Target, cytidine deaminase from Thermodesulfobacteriota: MLKFKEKAVNEKQLHLLSKAKDAALNSYSPYSKFRVGAAVLANDKIYLGANIENASLGLSICAERVALSNAIFNKAKDIEGIAVFCIDAKKIDSKTFFIQSLPCGACRQWISELAPNAWIVTNGSENPLSLKDLLPNAFNFNPD

Starting binder, a nanobody: EVQLVESGGGLVQAGGSLRLSCVASGIDISGYTMAWYRQPPGNERDWVATISRSSIRYADSVKGRFTVSRDNAKNTLYLQMNSLEPEDTATYYCWDFGDAIWGQGTLVTVSS

The predicted pose of the binder on its target:
């Protein structure tokens, strides 16, 4: 069972979540019709992404990875936070909504590499999450 | 279009009570996590309370004095505020996690 921090989502995190919502409108998702937006906060700047699907489904890129790629390309350092917004997540079952709003496993690994200390907020979670909440024993090639 | 409208704010003396309402349209609030936040003059918005399908949580500063509830038939979220203190003076907002939207806010002023 995932453990949530007792701390509530604060205004900065809610603002970033709103930016992720806006980004979701830029999704290319003709196959699943599941639009996702992401926003990465670093150095007081926000880097956006949305999912980009491919007919060869294994080539699809999640919103989080697009946003992280945007941030890294722009030389962002000390990524503070990540927001994920799933516009099309099912809203009739809170358990399904929560699960559908979480980063996928590939995205969790990318976060563990590029932003291990970032807080994570989604439109399906009432509390901020950490990478440890989502991927407690992440692969690390050089653990030092 | 999802819309949230807060009401019920006003001027009240310390020790008094108010009930705030947040009427939602375009969504069914029974399926969403909803929250109350407040913005004291000159400050950021602070968390007050969250209600989900499985839990209700409160900020330490309001526990025992404030109660969140919702009426699914009226699609309305409530905040019952008792034993009000001057420090509770703020604009109160409801927030919808599912759609990432705020209401317009309702001002609560607590006089000493």
């Amino acid at each position: 069972m995932l453990k949530f921090k007792e701390k509530a989502v604060n205004e900065k995190q809610l603002h970033l979540l709103s930016k992720a919502k806006d980004a979701a409108l830029n999704s290319y998702s003709p196959y699943s019709k599941f639009r996702v937006g992401a926003a990465v906060l670093a150095n007081d700047k926000i880097y956006l992404g949305a999912n980009i699907e491919n007919a060869s489904l294994g080539l699809s890129i999640c919103a989080e990875r697009v946003a992280l790629s945007n941030a890294i390309f722009n030389k962002a350092k000390d990524i503070e936070g990540i927001a994920v917004f799933c516009i099309d997540a099912k809203k009739i079952d809170s358990k399904t909504f929560f699960i559908q709003s979480l980063p996928c496993g590939a995205c969790r690994q990318w976060i563990s590499e590029l932003a291990p200390n970032a807080w994570i907020v989604t439109n399906g979670s009432e509390n901020p999450l950490s990478l440890k909440d989502l991927l407690p024993n992440a692969f690390n090639f050089n653990p030092d | 279009e999802v819309q949230l409208v807060e009401s019920g704010g006003g001027l009240v003396q310390a020790g008094g009570s108010l009930r705030l309402s947040c009427v939602a349209s375009g969504i069914d609030i029974s399926g969403y996590t909803m929250a109350w936040y407040r913005q004291p003059p000159g400050n950021e918005r602070d968390w007050v309370a969250t209600i989900s399908r499985s839990s209700i949580r409160y900020a330490d500063s309001v526990k025992g004095r404030f109660t969140v509830s919702r009426d699914n038939a009226k699609n309305t979220l409530y905040l019952q505020m008792n034993s009000l203190e001057p420090e509770d003076t703020a604009t109160y907002y409801c927030w919808d996690f599912g759609d990432a939207i705020w209401g317009q806010g309702t001002l609560v002023t607590v006089s000493s």

Residues are numbered sequentially along each chain, not by an antibody scheme. The site on the target combines a hydrophobic surface (Val9, Leu14, Leu17 and Phe85), the charged helix residues Glu11 and Lys21, and polar loops around Lys91 and from Asn123 to Asn127. The nanobody meets it with all three CDR loops and part of its framework.

All structures and binding effects here are computed, not measured in a laboratory. Each variant is built on the best design so far, called the template, and compared with it.

## Variant 1: A100P

Judge A100P in CDR3: does binding to the target drop?

Result: Yes, predicted binding drops. Ala100 nestles against the target's Leu17, Lys21 and Phe85, and proline trades Leu17 for Ser18. The binder's Gly98 and Asp99 lose their backbone hydrogen bonds to the target, while Asp99's salt bridge moves from target Lys91 to Lys21. Proline's rigid ring probably distorts the loop.

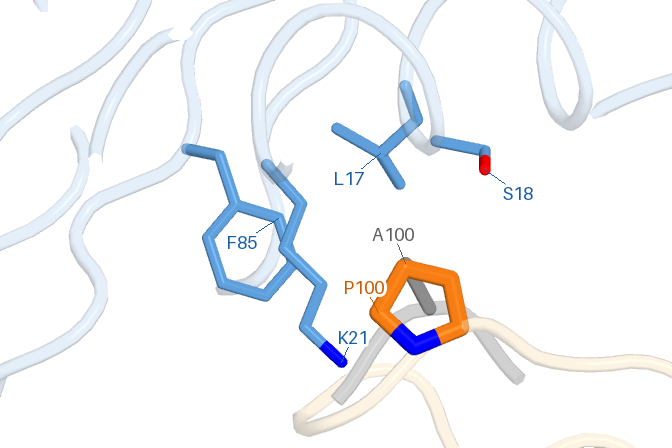
A100P near target Leu17, Ser18, Lys21 and Phe85, with the old side chain gray, the new one orange and target residues blue. In every panel, a dashed line is a polar contact in that particular model; the text follows the consensus of the predictions, so the two can differ.

## Variant 2: F97L

Does the F97L variant, also in CDR3, bind more tightly than the template?

Result: No; modelled binding is weaker. Phe97 rests against the target's hydrophobic Val9 and Leu14. The smaller leucine leaves both for polar Asn123, presumably a poorer partner, and the binder's Ala100 loses touch with target Lys21.

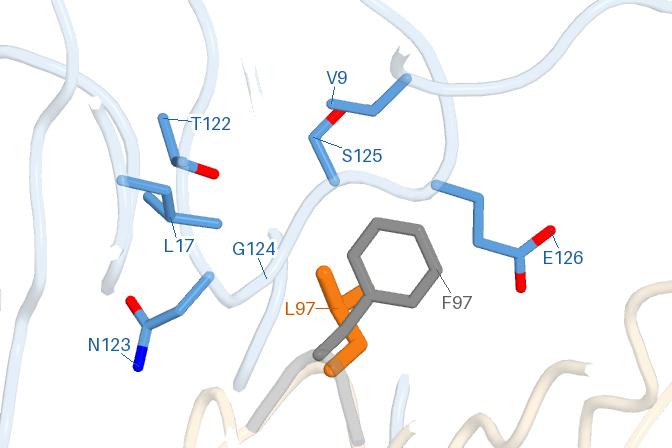
F97L with target Val9, Leu17 and Thr122 through Glu126.

## Variant 3: F97Y

Is F97Y a good or bad idea for binding?

Result: A bad idea; predicted binding falls. Tyrosine keeps the aromatic ring and the contact with target Val9, but loses Leu14. Its hydroxyl, which is costly to bury, may shift the ring.

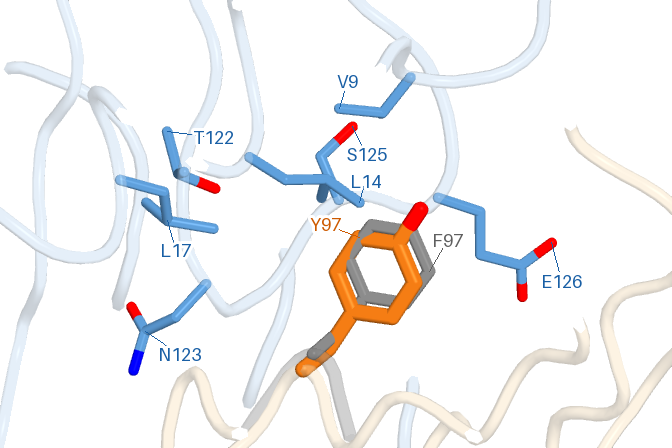
F97Y with target residues including Val9, Leu14 and Leu17.

## Variant 4: F97I

Consider F97I: does binding drop?

Result: Yes, it is predicted to drop. Isoleucine gives up the target's Val9 and Leu14 and only grazes Leu17 and the region around Asn123. The binder's Ala100 again parts from target Lys21. A short, branched side chain seems unable to match the ring's reach.

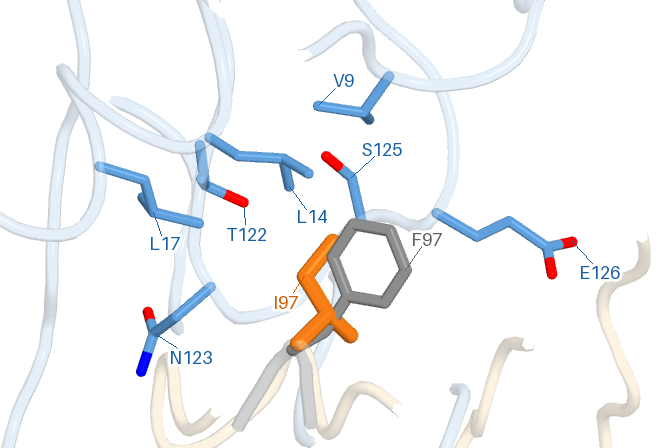
F97I with target residues including Val9, Leu14, Leu17 and Asn123.

## Variant 5: R57N

Does R57N, in CDR2, make the nanobody bind more tightly?

Result: No, computed binding is essentially unchanged. Arg57 hydrogen-bonds to the target's Asn127 and Glu126 backbone, whereas the shorter asparagine finds no lasting partner. The binder's Arg53 also loses its bond to the backbone of target Ile92. These bonds appear to add little, perhaps because water can replace them. The template keeps Arg57.

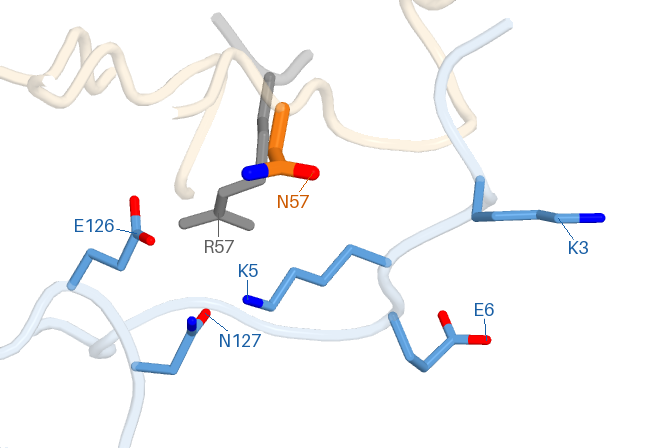
R57N with target residues including Glu6, Glu126 and Asn127.

## Variant 6: S55E

S55E in CDR2: good idea or bad?

Result: Neither, really; predicted binding holds steady. Ser55 only brushes target Glu126, and glutamate puts a second negative charge beside it. Solvent may soften the repulsion. The starting design remains the template.

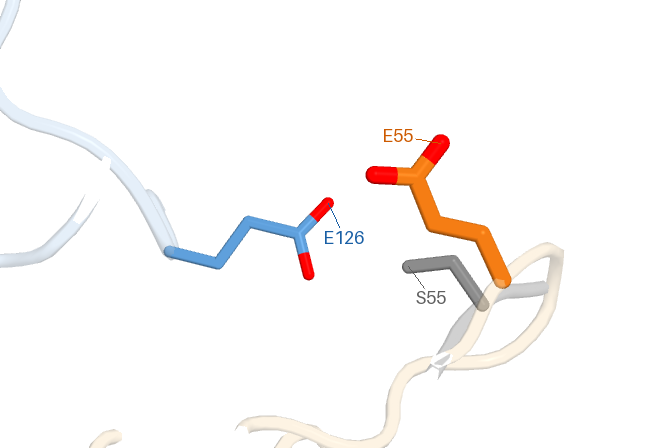
S55E beside target Glu126.

## Variant 7: T33I

Judge T33I in CDR1: does binding drop?

Result: No, predicted binding climbs. Thr33 scarcely reaches target Glu126, while isoleucine lies along Gly124, Ser125 and Glu126. Even a polar loop offers backbone and carbon atoms to lean on, and the larger side chain likely fills a gap there. T33I joins the template.

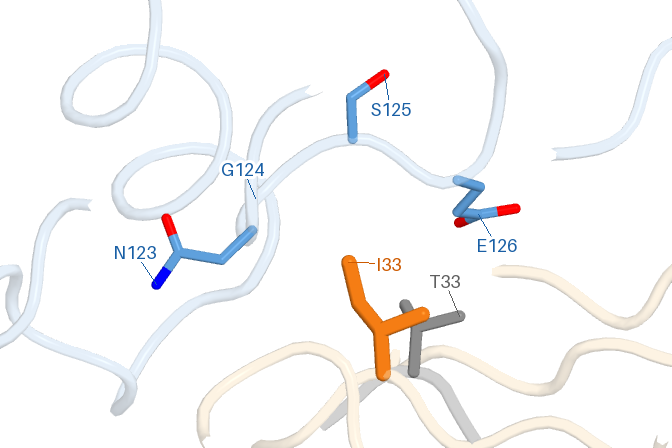
T33I beside target Asn123 through Glu126.

## Variant 8: F97K

Does the F97K variant bind more tightly than the new template?

Result: No; it is expected to bind more weakly. Lysine abandons the target's Val9 and Leu14 for Asn123 and Ser125, hydrogen-bonding to the Ser125 backbone. The binder's Glu44, Ser52 and Trp95 gain contacts, but its Arg57 and Gly98 lose hydrogen bonds. The gains apparently cannot repay the lost hydrophobic fit.

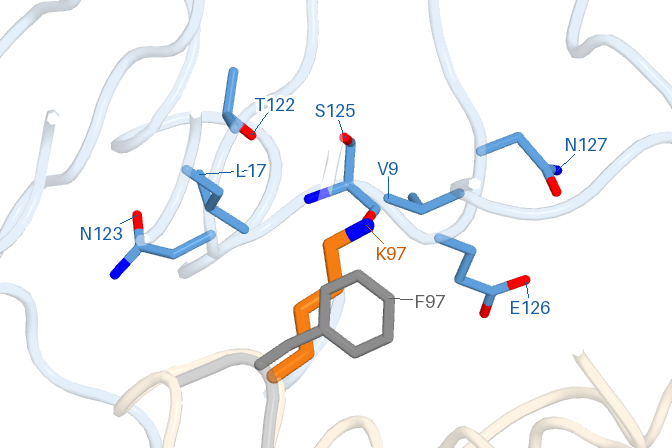
F97K with target residues including Val9, Asn123 and Ser125.

## Variant 9: F97I

With Ile33 now in the binder, is F97I a good or bad idea?

Result: A bad idea; predicted binding falls sharply. The template's Phe97 still sits against target Val9 and Leu14, but this variant cannot be placed reliably on the target, so there are no new contacts to interpret.

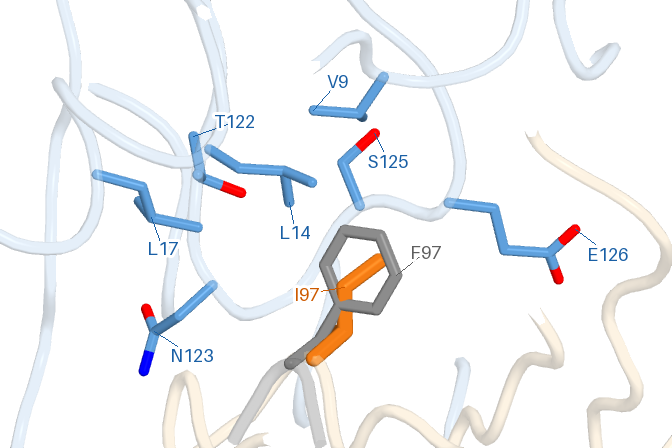
F97I with target residues including Val9, Leu14 and Glu126.

## Variant 10: D99N

Consider D99N in CDR3: does binding drop?

Result: No, modelled binding rises. Asparagine keeps the hydrogen bond from its backbone to target Lys21 but gives up aspartate's salt bridge with Lys91. The binder's Gly98 also loses its backbone bond to that same Lys91. These losses do not explain the improvement. D99N is carried forward.

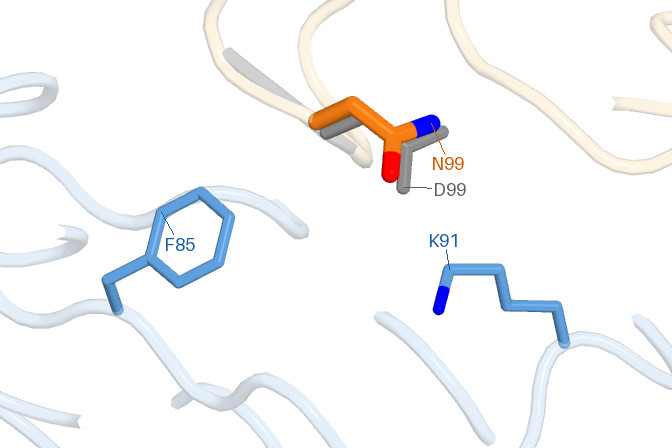
D99N with target Phe85 and Lys91.

## Variant 11: R53D

Does the CDR2 variant R53D bind more tightly than the template?

Result: Yes, it is predicted to bind more tightly. Arg53 hydrogen-bonds to the backbone of target Ile92. Aspartate instead settles against Asp93 and Ser94, bonding to Ser94's backbone and side chain. The binder's Ser54 also gains a hydrogen bond to target Ser94, and its Gly98 backbone bonds to target Asn123. A short acceptor seems to fit well enough to outweigh the like charge of Asp93. R53D enters the template.

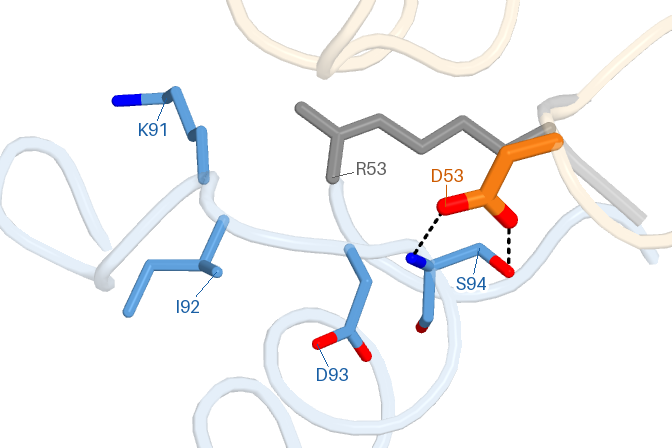
R53D beside target Lys91, Ile92, Asp93 and Ser94.

## Variant 12: Y58N

How about Y58N in CDR2: good idea or bad?

Result: Neither; computed binding stays level. Tyr58 only skims target Glu6, and asparagine makes no persistent contact, so there is probably little to lose. The template keeps tyrosine.

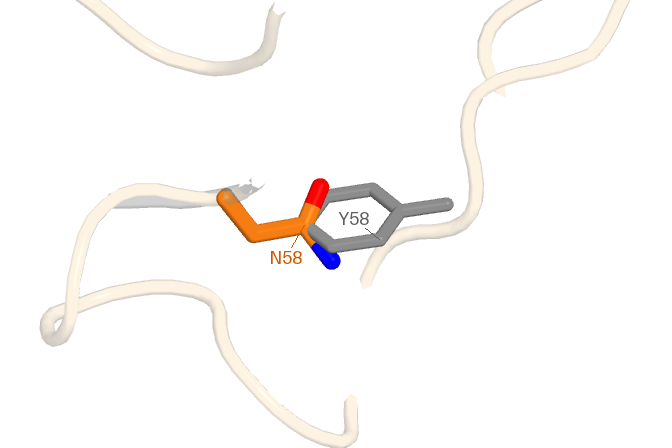
Y58N, with no target residue close enough to be drawn.

## Variant 13: A100W

Judge A100W in CDR3: does binding drop?

Result: Yes, predicted binding drops steeply. Tryptophan keeps alanine's contacts with target Lys21 and Phe85 and adds Leu17. However, the binder's Ile33 loses target Gly124 and Ser125 and picks up Ser94. The bulky ring may pry the nanobody out of position, which would make its added contact a poor bargain.

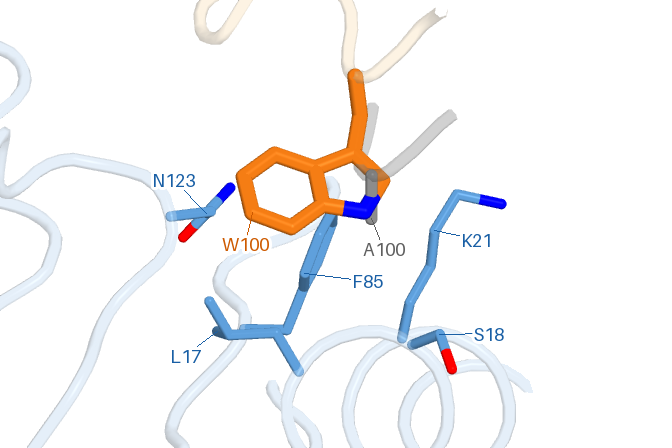
A100W with target residues including Leu17, Lys21 and Phe85.

## Variant 14: Y32R

Does Y32R, in CDR1, tighten binding?

Result: No, predicted binding is about the same. Arginine leans on target Lys91 as tyrosine does, while the binder's Ile33 exchanges target Ser125 for Ser94. Either large side chain seems to serve, and the mutation is not kept.

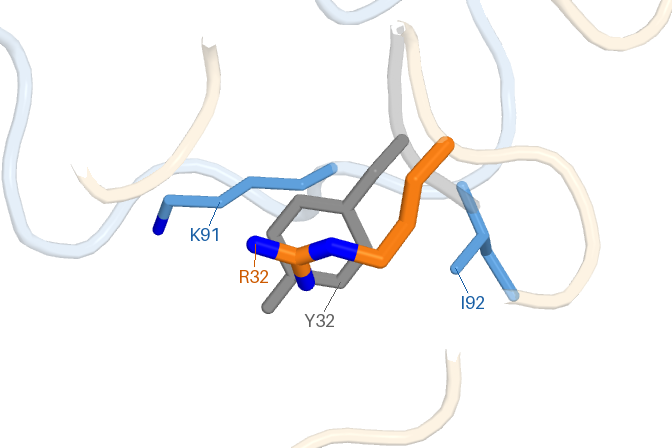
Y32R beside target Lys91 and Ile92.

## Variant 15: N99E

Is N99E in CDR3 a good or bad idea for binding?

Result: Neither; modelled affinity holds steady. Glutamate retains the backbone hydrogen bond to target Lys21 and adds a salt bridge with it, to no evident benefit. Since glutamate is tolerated, removing a negative charge is unlikely to be the whole explanation for D99N. Asn99 stays.

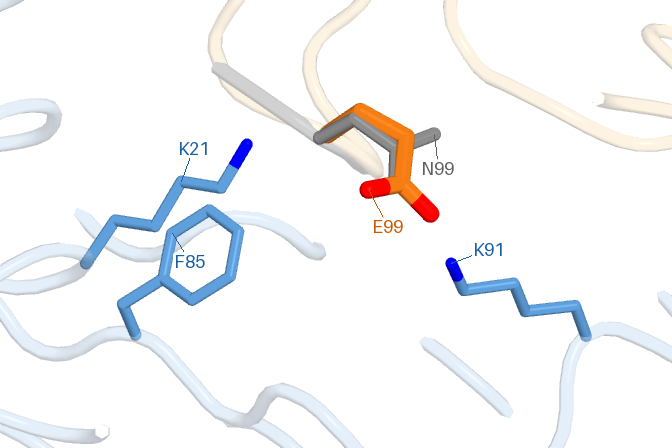
N99E with target Lys21, Phe85 and Lys91.

## What this target wants

The best design carries T33I+R53D+D99N and is predicted to bind far better than the start, with a confidently modelled interface.

Final sequence: EVQLVESGGGLVQAGGSLRLSCVASGIDISGYIMAWYRQPPGNERDWVATISDSSIRYADSVKGRFTVSRDNAKNTLYLQMNSLEPEDTATYYCWDFGNAIWGQGTLVTVSS

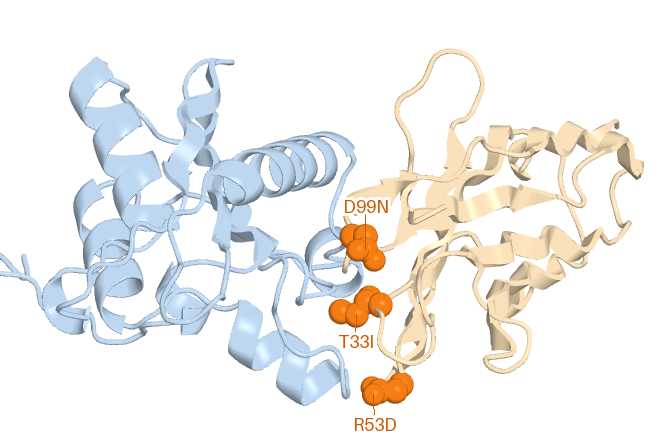
The whole final complex, with the target pale blue, the binder pale orange and the side chains changed by T33I+R53D+D99N as orange spheres.

The predictions favor aromatic cover for the target's Val9 and Leu14. The binder's Phe97 touches both, and leucine, isoleucine, tyrosine and lysine all fare worse there. Its Tyr37, Trp95 and Trp102 also meet Leu14, and its Arg45 pairs with target Glu11, though no variant tests these positions.

Around that core, the predictions favor hydrophobic Ile33 along target Gly124 to Glu126, and a short hydrogen-bond acceptor, Asp53, facing target Ser94. Binder position 99 does better with asparagine than aspartate, and glutamate is comparable to asparagine. Position 100, against target Lys21 and Phe85, is best left as a small alanine, avoiding rigid proline and especially bulky tryptophan.

The mutations tried at binder positions 32, 55, 57 and 58 make little predicted difference. An extra contact or salt bridge does not by itself raise predicted affinity, so weigh each one against what it displaces.